Engineer: The binder covers a proline-rich, largely hydrophobic loop and a neighbouring polar patch on a 4-fold beta flower domain-containing protein.

The target sequence is: MKMEPIYDQNGRTVGWLKEDVVYYIDGSPCTFIRNGNIFNYEGDYLGRLNRGFFRDKDGNAVAFMRGATGGPIPPISEVSPVPPIPAIPTIPPIPAVPPVPPIPSLNWSNISWEEFLKGGF

The starting design, a helical minibinder of 67 residues, is: SIYELYKETYDLFIKNGYPKKAKSLAKYYRDIMQKYENSEDDELKNMYYDDAYDTLQTYYNLLKKLQ

Backbone model:
């Protein structure tokens, strides 16, 4: 599997997805995904990956991948840089039991990708 | 069964030197299966079961790769 770019609402590359791990732009792991639920490496729930949209806890889109549907209209995305070699992630912690999924919205979130990764402001 | 997958994954955490993660798995399994049993809505019940199964299968597979 290859590193697939993640784009913010301006079409800029903000990170990478490979299998069930999200990586920072530099290739270090930042989250892992279980059945669409996104967790940090403390095991805290951050939001969901749904139909190519990364969504905050309210169901608003923070970022997208190529071919995303069911959310806001994605902008034209940049030509992404060459992805780094990903660092090997440790065995992730056992995640929290996830909440009931919010209804996915057609709106962009008010939080940035960086704020999303920190659990939002 | 999901219980057998849980037990095998727990034992793999112990065998591979992750006793704290084994304890965390036991708490997670108890908590999510309690939500499964207590849910009145069939879609919600299915969601908890699927989340539990997928989580257990993922860690089982990760631990087997270390073998």
């Amino acid at each position: 599997m290859k590193m697939e770019p993640i784009y913010d609402q301006n079409g800029r590359t903000v990170g990478w997805l490979k299998e069930d791990v999200v990586y920072y732009i530099d290739g270090s792991p930042c989250t892992f995904i279980r059945n669409g639920n996104i967790f940090n490496y403390e095991g805290d729930y951050l939001g969901r990956l749904n139909r190519g949209f990364f969504r905050d806890k309210d169901g608003n889109a923070v970022a997208f991948m190529r071919g995303a549907t069911g959310g806001p209209i994605p902008p034209i995305s940049e030509v992404s840089p060459v992805p780094p070699i990903p660092a090997i992630p440790t065995i992730p912690p056992i995640p929290a039991v996830p909440p009931v999924p919010p209804i996915p919205s057609l709106n962009w979130s008010n939080i940035s990708w960086e704020e999303f990764l920190k659990g939002g402001f | 069964s999901i219980y057998e997958l849980y037990k095998e994954t727990y034992d793999l955490f112990i065998k591979n030197g992750y006793p704290k993660k084994a304890k965390s798995l036991a708490k997670y399994y108890r908590d999510i299966m309690q939500k499964y049993e207590n849910s009145e809505d069939d879609e919600l019940k299915n969601m908890y079961y699927d989340d539990a199964y997928d989580t257990l299968q993922t860690y089982y597979n990760l631990l087997k790769k270390l073998q």

What are our comparisons based on?

Analyst: Every structure and every effect on binding here is computed rather than measured. Each mutant of the binder is compared with the parent sequence, meaning the best design so far.

Engineer: Take Ser24 to Asn, Leu25 to Pro and Leu44 to Thr. In the second helix, Ser24 and Leu25 rest against the target's Ile94, while Leu44, in a loop, meets its Val100.

Analyst: The predicted effect is strongly negative, and no reliable binding arrangement emerges. Proline lacks the backbone NH that a helix needs, so Pro25 is a plausible cause, though it isn't tested alone.

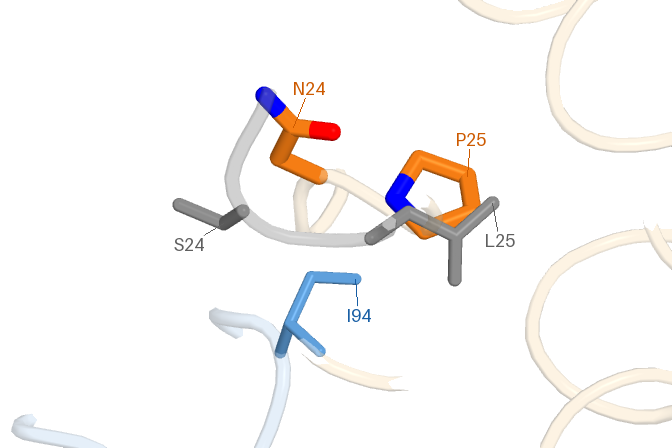
Ser24 to Asn and Leu25 to Pro, overlaid on the parent's pose near Ile94, with old side chains gray, new ones orange and target residues blue. Only one of the repeated predictions is pictured each time, with dashes for its possible hydrogen bonds; the text counts only contacts that most of the models share.

Engineer: What about Ser1 to Asp, Lys35 to Met and Tyr48 to Phe? Ser1 has no lasting target contact, Lys35 lies against the target's Val97, and Tyr48 grazes its Val97, Pro98 and Val100.

Analyst: That mutant ranks worse. Asp1 stays clear of the target, Met35 only brushes Val97, and Phe48 keeps the same light contacts. Such small differences leave the result unexplained.

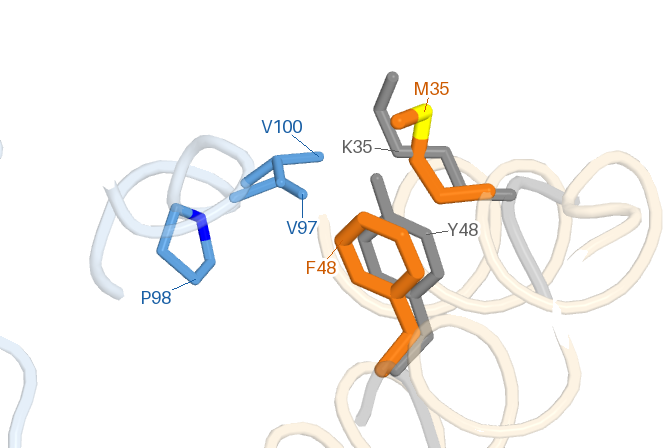
Tyr48 to Phe and Lys35 to Met beside the target's Val97, Pro98 and Val100.

Engineer: How about Tyr18 to Phe, Met47 to Val and Asp54 to Tyr? Tyr18, in a loop, touches the target's Ile91. In the third helix, Met47 meets the target's Pro101, and Asp54 lies against its Asn35, hydrogen-bonding to the backbone.

Analyst: This ranks better and becomes the parent sequence. Phe18 and Val47 keep the same partners, and Tyr54 rests on Asn35 without the hydrogen bond. Dropping a hydroxyl beside the nonpolar Ile91 may help, but the credit belongs to the changes together.

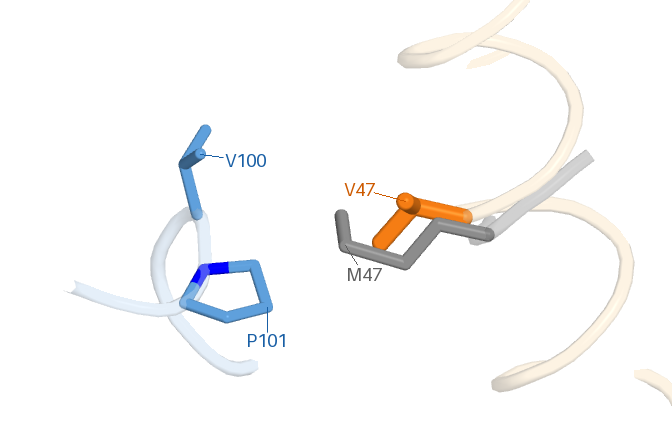
Met47 to Val near the target's Val100 and Pro101.

Engineer: Consider Lys21 to His and Lys35 to Glu, both in the second helix. The lysines lean on the target's Ile91 and Val97, respectively.

Analyst: The predicted effect is positive, so both changes carry forward. His21 hydrogen-bonds to the target backbone at Ile91 and Pro92, while Glu35 hardly reaches Val97. Proline-rich stretches are short of backbone donors and often leave carbonyls available, so the histidine's new bonds are the likelier explanation.

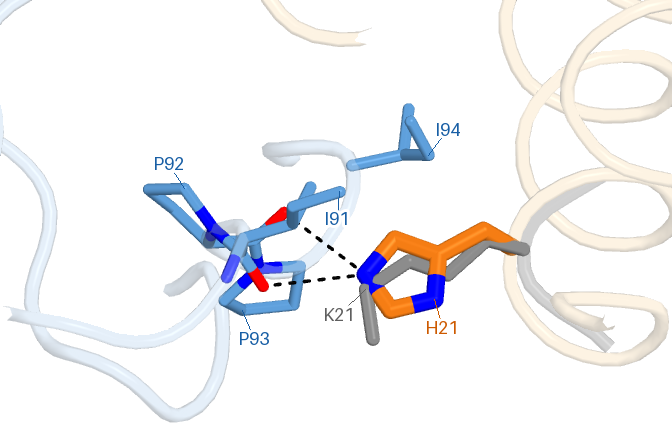
Lys21 to His alongside target residues Ile91 to Ile94.

Engineer: Suppose we make Phe18 to Tyr, His21 to Ser and Ser24 to Lys. Phe18 touches the target's Ile91, His21 bonds to that loop's backbone, and Ser24 sits against its Ile94.

Analyst: It ranks far worse. Tyr18 and Lys24 retain their partners, but Ser21 loses the backbone bonds and merely skims Ile94. Serine is probably too short to stand in for histidine, although the other changes may contribute.

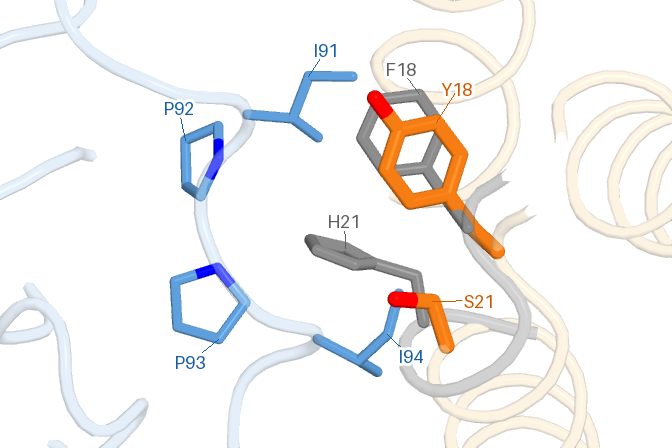
His21 to Ser and Phe18 to Tyr alongside target residues Ile91 to Ile94.

Engineer: And His21 to Tyr, Leu25 to Phe and Tyr54 to Ala? His21 has its bonds to the target's Ile91 and Pro92, Leu25 contacts its Ile94, and Tyr54 now covers its Arg34 and Asn35.

Analyst: These are predicted to be very harmful. Tyr21 touches Ile91 and Ile94 and keeps the bond to Ile91, but not to Pro92. Phe25 stays on Ile94, while Ala54 loses hold of the target. The binder's Tyr59 also stops packing against Arg34 and Ile91, suggesting that the larger rings or the gap at 54 disturb the wider fit.

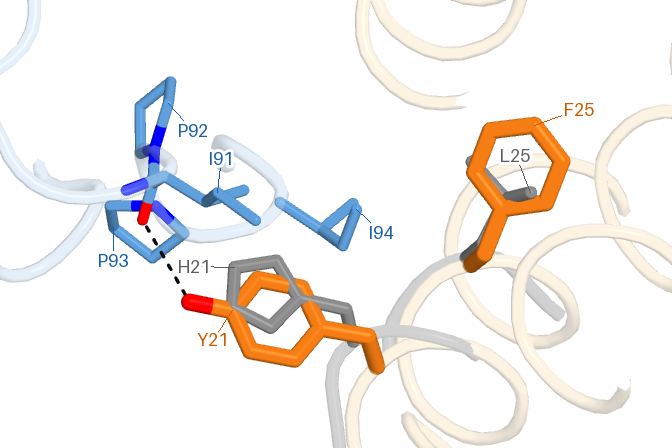
His21 to Tyr and Leu25 to Phe beside target residues Ile91 to Ile94.

Engineer: What happens with Phe13 to Leu, Thr58 to Ile and Tyr59 to Leu? Phe13, in the first helix, touches the target's Ile94, and Thr58 its Arg34. Tyr59 nestles among the target's Arg34, Ile91, Pro92, Ile94 and Pro95, hydrogen-bonding to Arg34 and the backbone of Pro92 and Pro93.

Analyst: The mutant ranks much worse. Leu13 makes no consistent contact, Ile58 meets the target's Glu19 instead, and Leu59 keeps only Ile91. Tyrosine's ring and hydroxyl appear to link the loop with the polar patch, which a leucine side chain cannot do by hydrogen bonding.

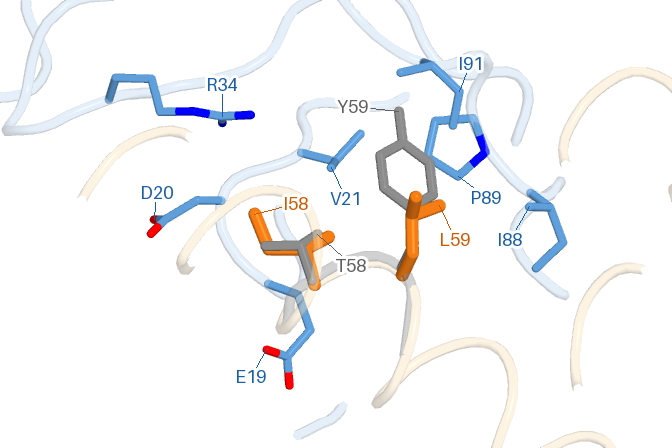
Tyr59 to Leu and Thr58 to Ile, with the old binder overlaid on the new pose near the target's Glu19, Arg34 and Ile91.

Engineer: Take Glu35 to Trp, Thr58 to His and Tyr59 to Trp. Glu35 grazes the target's Val97, Thr58 touches its Arg34, and Tyr59 spans Arg34 and the loop.

Analyst: Here the predicted effect is strongly negative, with the binder's placement left uncertain. Tryptophan is bulkier than tyrosine and positions its donor differently, so an aromatic ring alone may not suffice at 59. The other enlargements could also interfere.

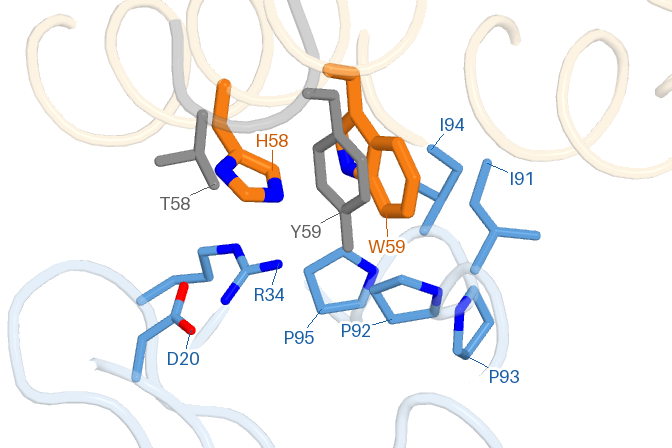
Tyr59 to Trp and Thr58 to His near the target's Arg34 and residues Ile91 to Pro95.

Engineer: How do Ser24 to Ala, Ile32 to Leu and Leu44 to Pro fare? The old residues touch the target's Ile94, Val97 and Val100, in that order.

Analyst: They rank far worse, and the model finds no convincing pose. The first two changes are chemically modest, while Pro44 could constrain the loop leading into the third helix. The cause remains open.

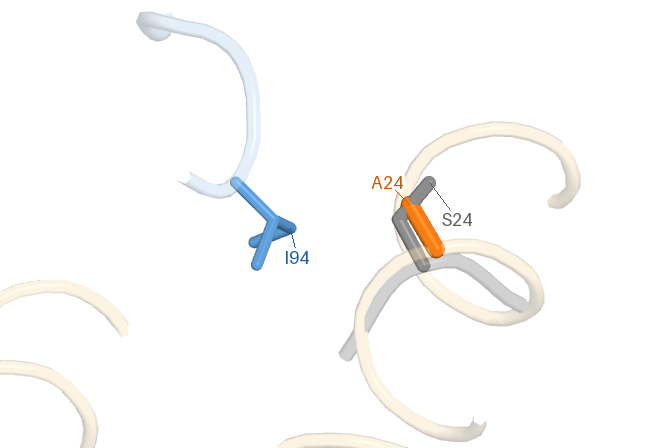
Ser24 to Ala next to the target's Ile94.

Engineer: Consider Asn16 to Leu, Lys45 to Tyr and Tyr54 to His. Neither Asn16 nor Lys45 contacts the target consistently, and Tyr54 lies across its Arg34 and Asn35.

Analyst: The combination is predicted to be helpful and becomes the parent sequence. Leu16 and Tyr45 remain off the interface. His54 keeps both partners and adds a hydrogen bond to Asn35's backbone. The binder's Asp51 gains a bond to the target's Asn37 and contact with its Pro98, and Leu66 reaches its Ile91, though Leu44 leaves Val100. A compact polar ring may seat this helix better, but indirect help from the other changes is possible.

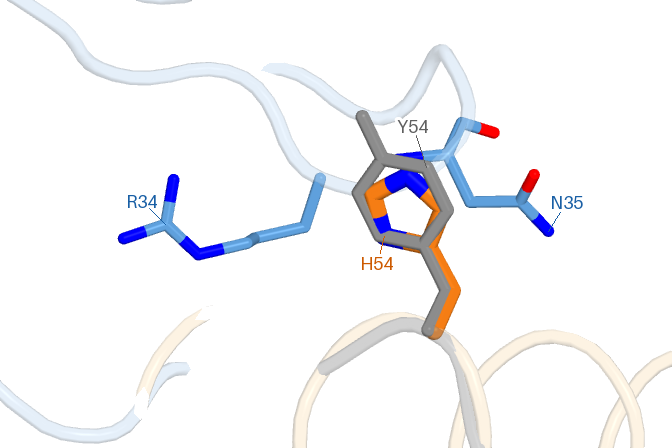
Tyr54 to His beside the target's Arg34 and Asn35.

Engineer: What about Tyr28 to Ile and Thr55 to Val? Tyr28 spans the target's Ile94 and Val97, and Thr55 sits against its Pro95.

Analyst: That pair ranks much worse and yields no dependable pose. Both changes remove a hydroxyl, and isoleucine also lacks the ring's reach. Greater hydrophobicity seems insufficient, even against this nonpolar loop.

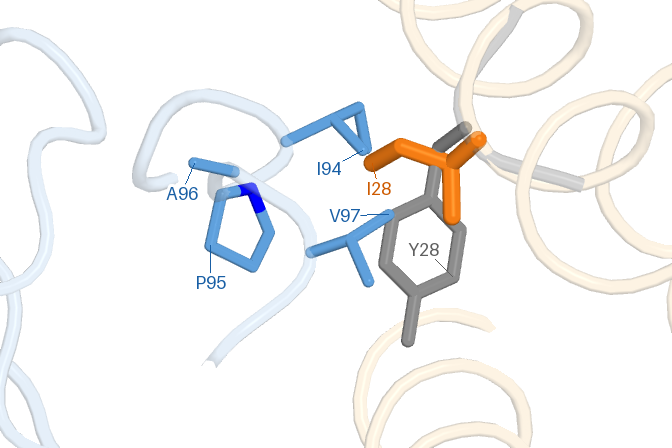
Tyr28 to Ile, overlaid on the parent's pose beside target residues Ile94 to Val97.

Engineer: Suppose we make Ile32 to Lys, Tyr48 to Leu and Leu66 to His. Ile32 and Tyr48 both now press on the target's Val97, and Leu66 touches its Ile91.

Analyst: The prediction is that they are very harmful, with no well-defined complex. Lysine and histidine would put polar groups against hydrophobic side chains, and Leu48 would offer less surface. Any of these could contribute.

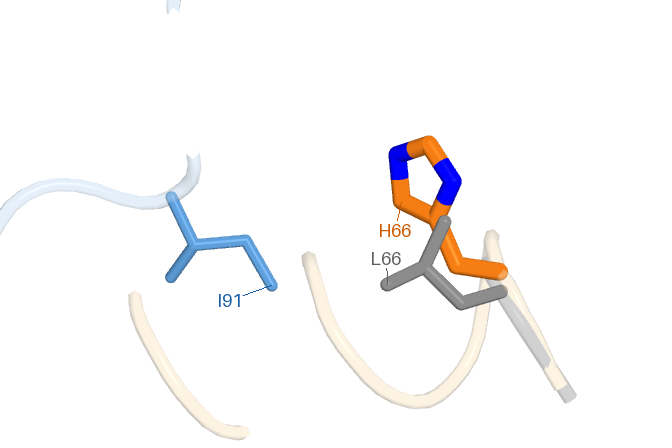
Leu66 to His, overlaid on the parent's pose near the target's Ile91.

Engineer: And Asp50 to Tyr with Asp51 to Ile? Both aspartates hydrogen-bond to the target's Asn35, and Asp51 also bonds to its Asn37 and touches its Pro98.

Analyst: A large negative effect is predicted, and the binder's position becomes unclear. Carboxylates are good acceptors for asparagine amides, so losing both probably dismantles this polar network.

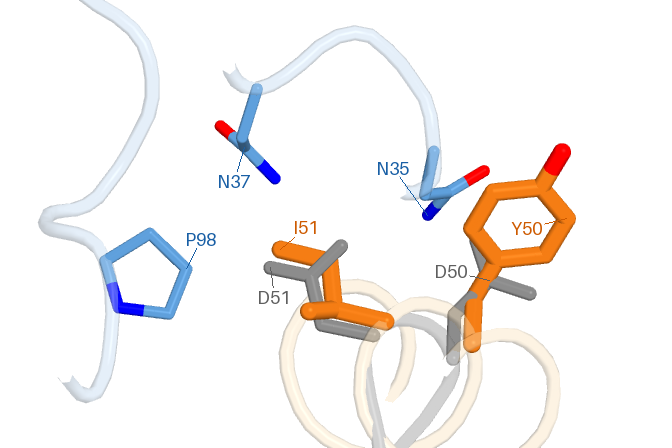
Asp51 to Ile and Asp50 to Tyr, overlaid on the parent's pose near the target's Asn35, Asn37 and Pro98.

Engineer: What happens with Asp51 to Glu and His54 to Glu? Asp51 engages the target's Asn35, Asn37 and Pro98, while His54 covers its Arg34 and Asn35 and bonds to the latter's backbone.

Analyst: This ranks far worse. The binder shifts: Glu51 bonds to the target's Asn50 and touches its Pro104, and Glu54 has no stable partner. The binder's Val47 loses Pro101, and Tyr59 loses Arg34. Keeping the charge at 51 may not make up for extra length, or the missing ring at 54 may be responsible.

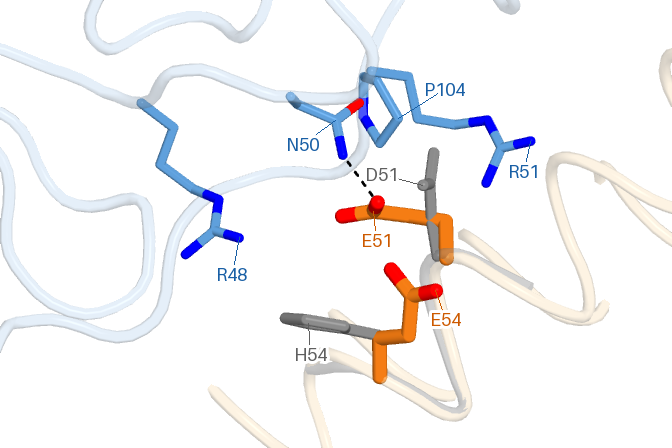
Asp51 to Glu and His54 to Glu, with the old binder overlaid on the new pose near the target's Asn50 and Pro104.

Engineer: Take Leu25 to Ile and Tyr28 to Phe. Both old residues contact the target's Ile94, and Tyr28 also reaches its Val97.

Analyst: Though conservative, the changes are predicted to be very harmful, and no trustworthy pose results. Branching close to the backbone at 25 could spoil the fit, or Tyr28's hydroxyl may matter in a way its contacts don't reveal.

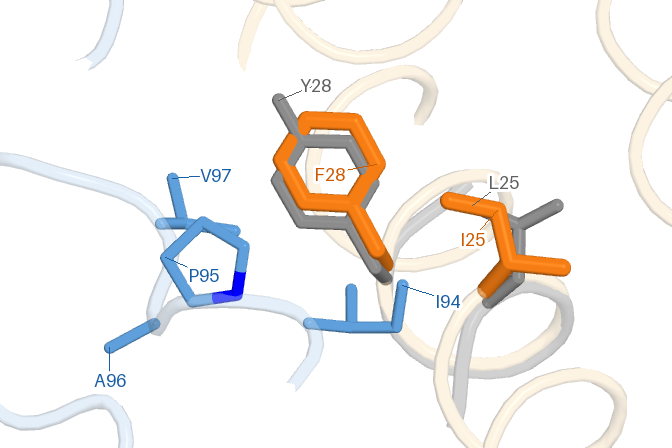
Tyr28 to Phe and Leu25 to Ile, overlaid on the parent's pose beside target residues Ile94 to Val97.

Engineer: How about His54 to Asp and Thr58 to Phe? Both old residues touch the target's Arg34, and His54 also lies against and bonds to its Asn35.

Analyst: The mutant ranks much worse and binds differently in the model. Asp54 makes no lasting contact, and Phe58 lands on the target's Asn35 and Pro98. Aspartate did reach Asn35 in the starting design, so the bulky Phe58 may be what displaces the binder.

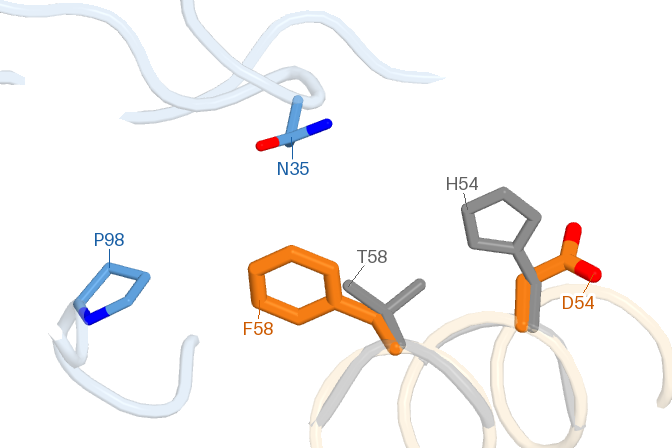
Thr58 to Phe and His54 to Asp, with the old binder overlaid on the new pose near the target's Asn35 and Pro98.

Engineer: Consider Leu25 to Val, Thr58 to Glu and Leu62 to Trp. Leu25 meets the target's Ile94, Thr58 its Arg34, and Leu62 just brushes its Arg34 and Pro92.

Analyst: The predicted effect is heavily negative, without a credible pose. Glutamate might be expected to pair with Arg34, but any benefit could be outweighed by crowding from Trp62 or the shorter reach of Val25.

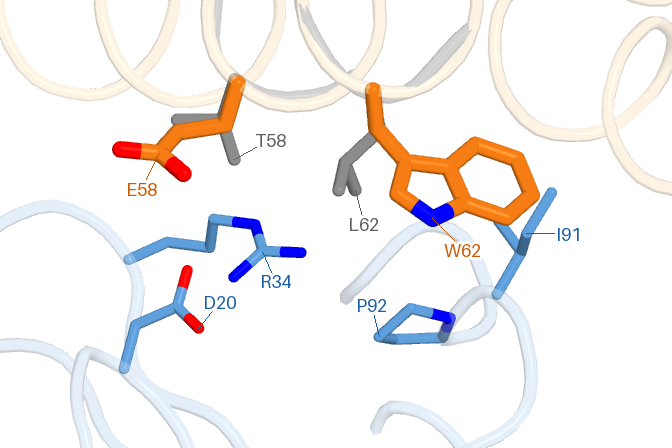
Leu62 to Trp and Thr58 to Glu, overlaid on the parent's pose near the target's Asp20, Arg34, Ile91 and Pro92.

Engineer: Which design comes out best overall?

Analyst: The one carrying Asn16 to Leu, Tyr18 to Phe, Lys21 to His, Lys35 to Glu, Lys45 to Tyr, Met47 to Val and Asp54 to His. It ranks far better than the start, with a confidently predicted interface.

Its sequence is: SIYELYKETYDLFIKLGFPKHAKSLAKYYRDIMQEYENSEDDELYNVYYDDAYHTLQTYYNLLKKLQ

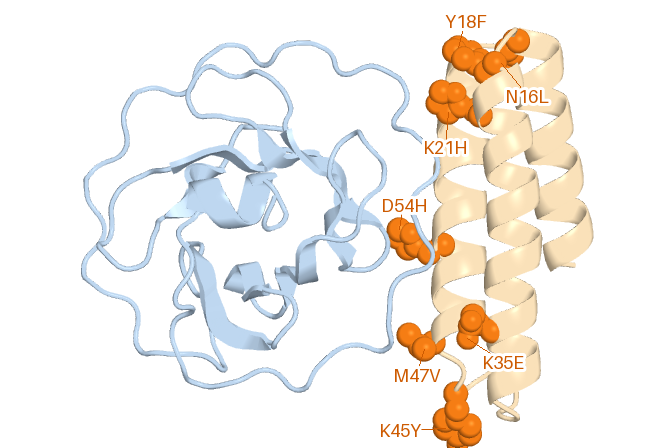
The final complex, with the target pale blue, the binder pale orange and side chains that differ from the start as orange spheres.

Engineer: So what does this target want from a binder?

Analyst: The predictions favor a closely fitted, mostly hydrophobic surface along the proline-rich loop. The binder's Phe18 and Leu66 cover the target's Ile91, while Phe13, Ser24, Leu25 and Tyr28 surround its Ile94. Tyr28, Ile32 and Tyr48 meet its Val97, Thr55 its Pro95, and Val47 its Pro101.

They also favor well-placed hydrogen bonds: His21 to the loop's backbone, and Tyr59 to both that backbone and the target's Arg34. At the polar patch, they favor short acidic side chains at binder positions 50 and 51 for the target's asparagines, a polar ring at 54 and the small threonine at 58.

Changes always come in groups here, so individual preferences are inferences. Still, the predictions argue against proline at binder positions 25 and 44, extra bulk at 58 and 62, polar replacements at 32 and 66, and replacing His21, Leu25, Tyr28, Asp51 or Tyr59, even with something similar.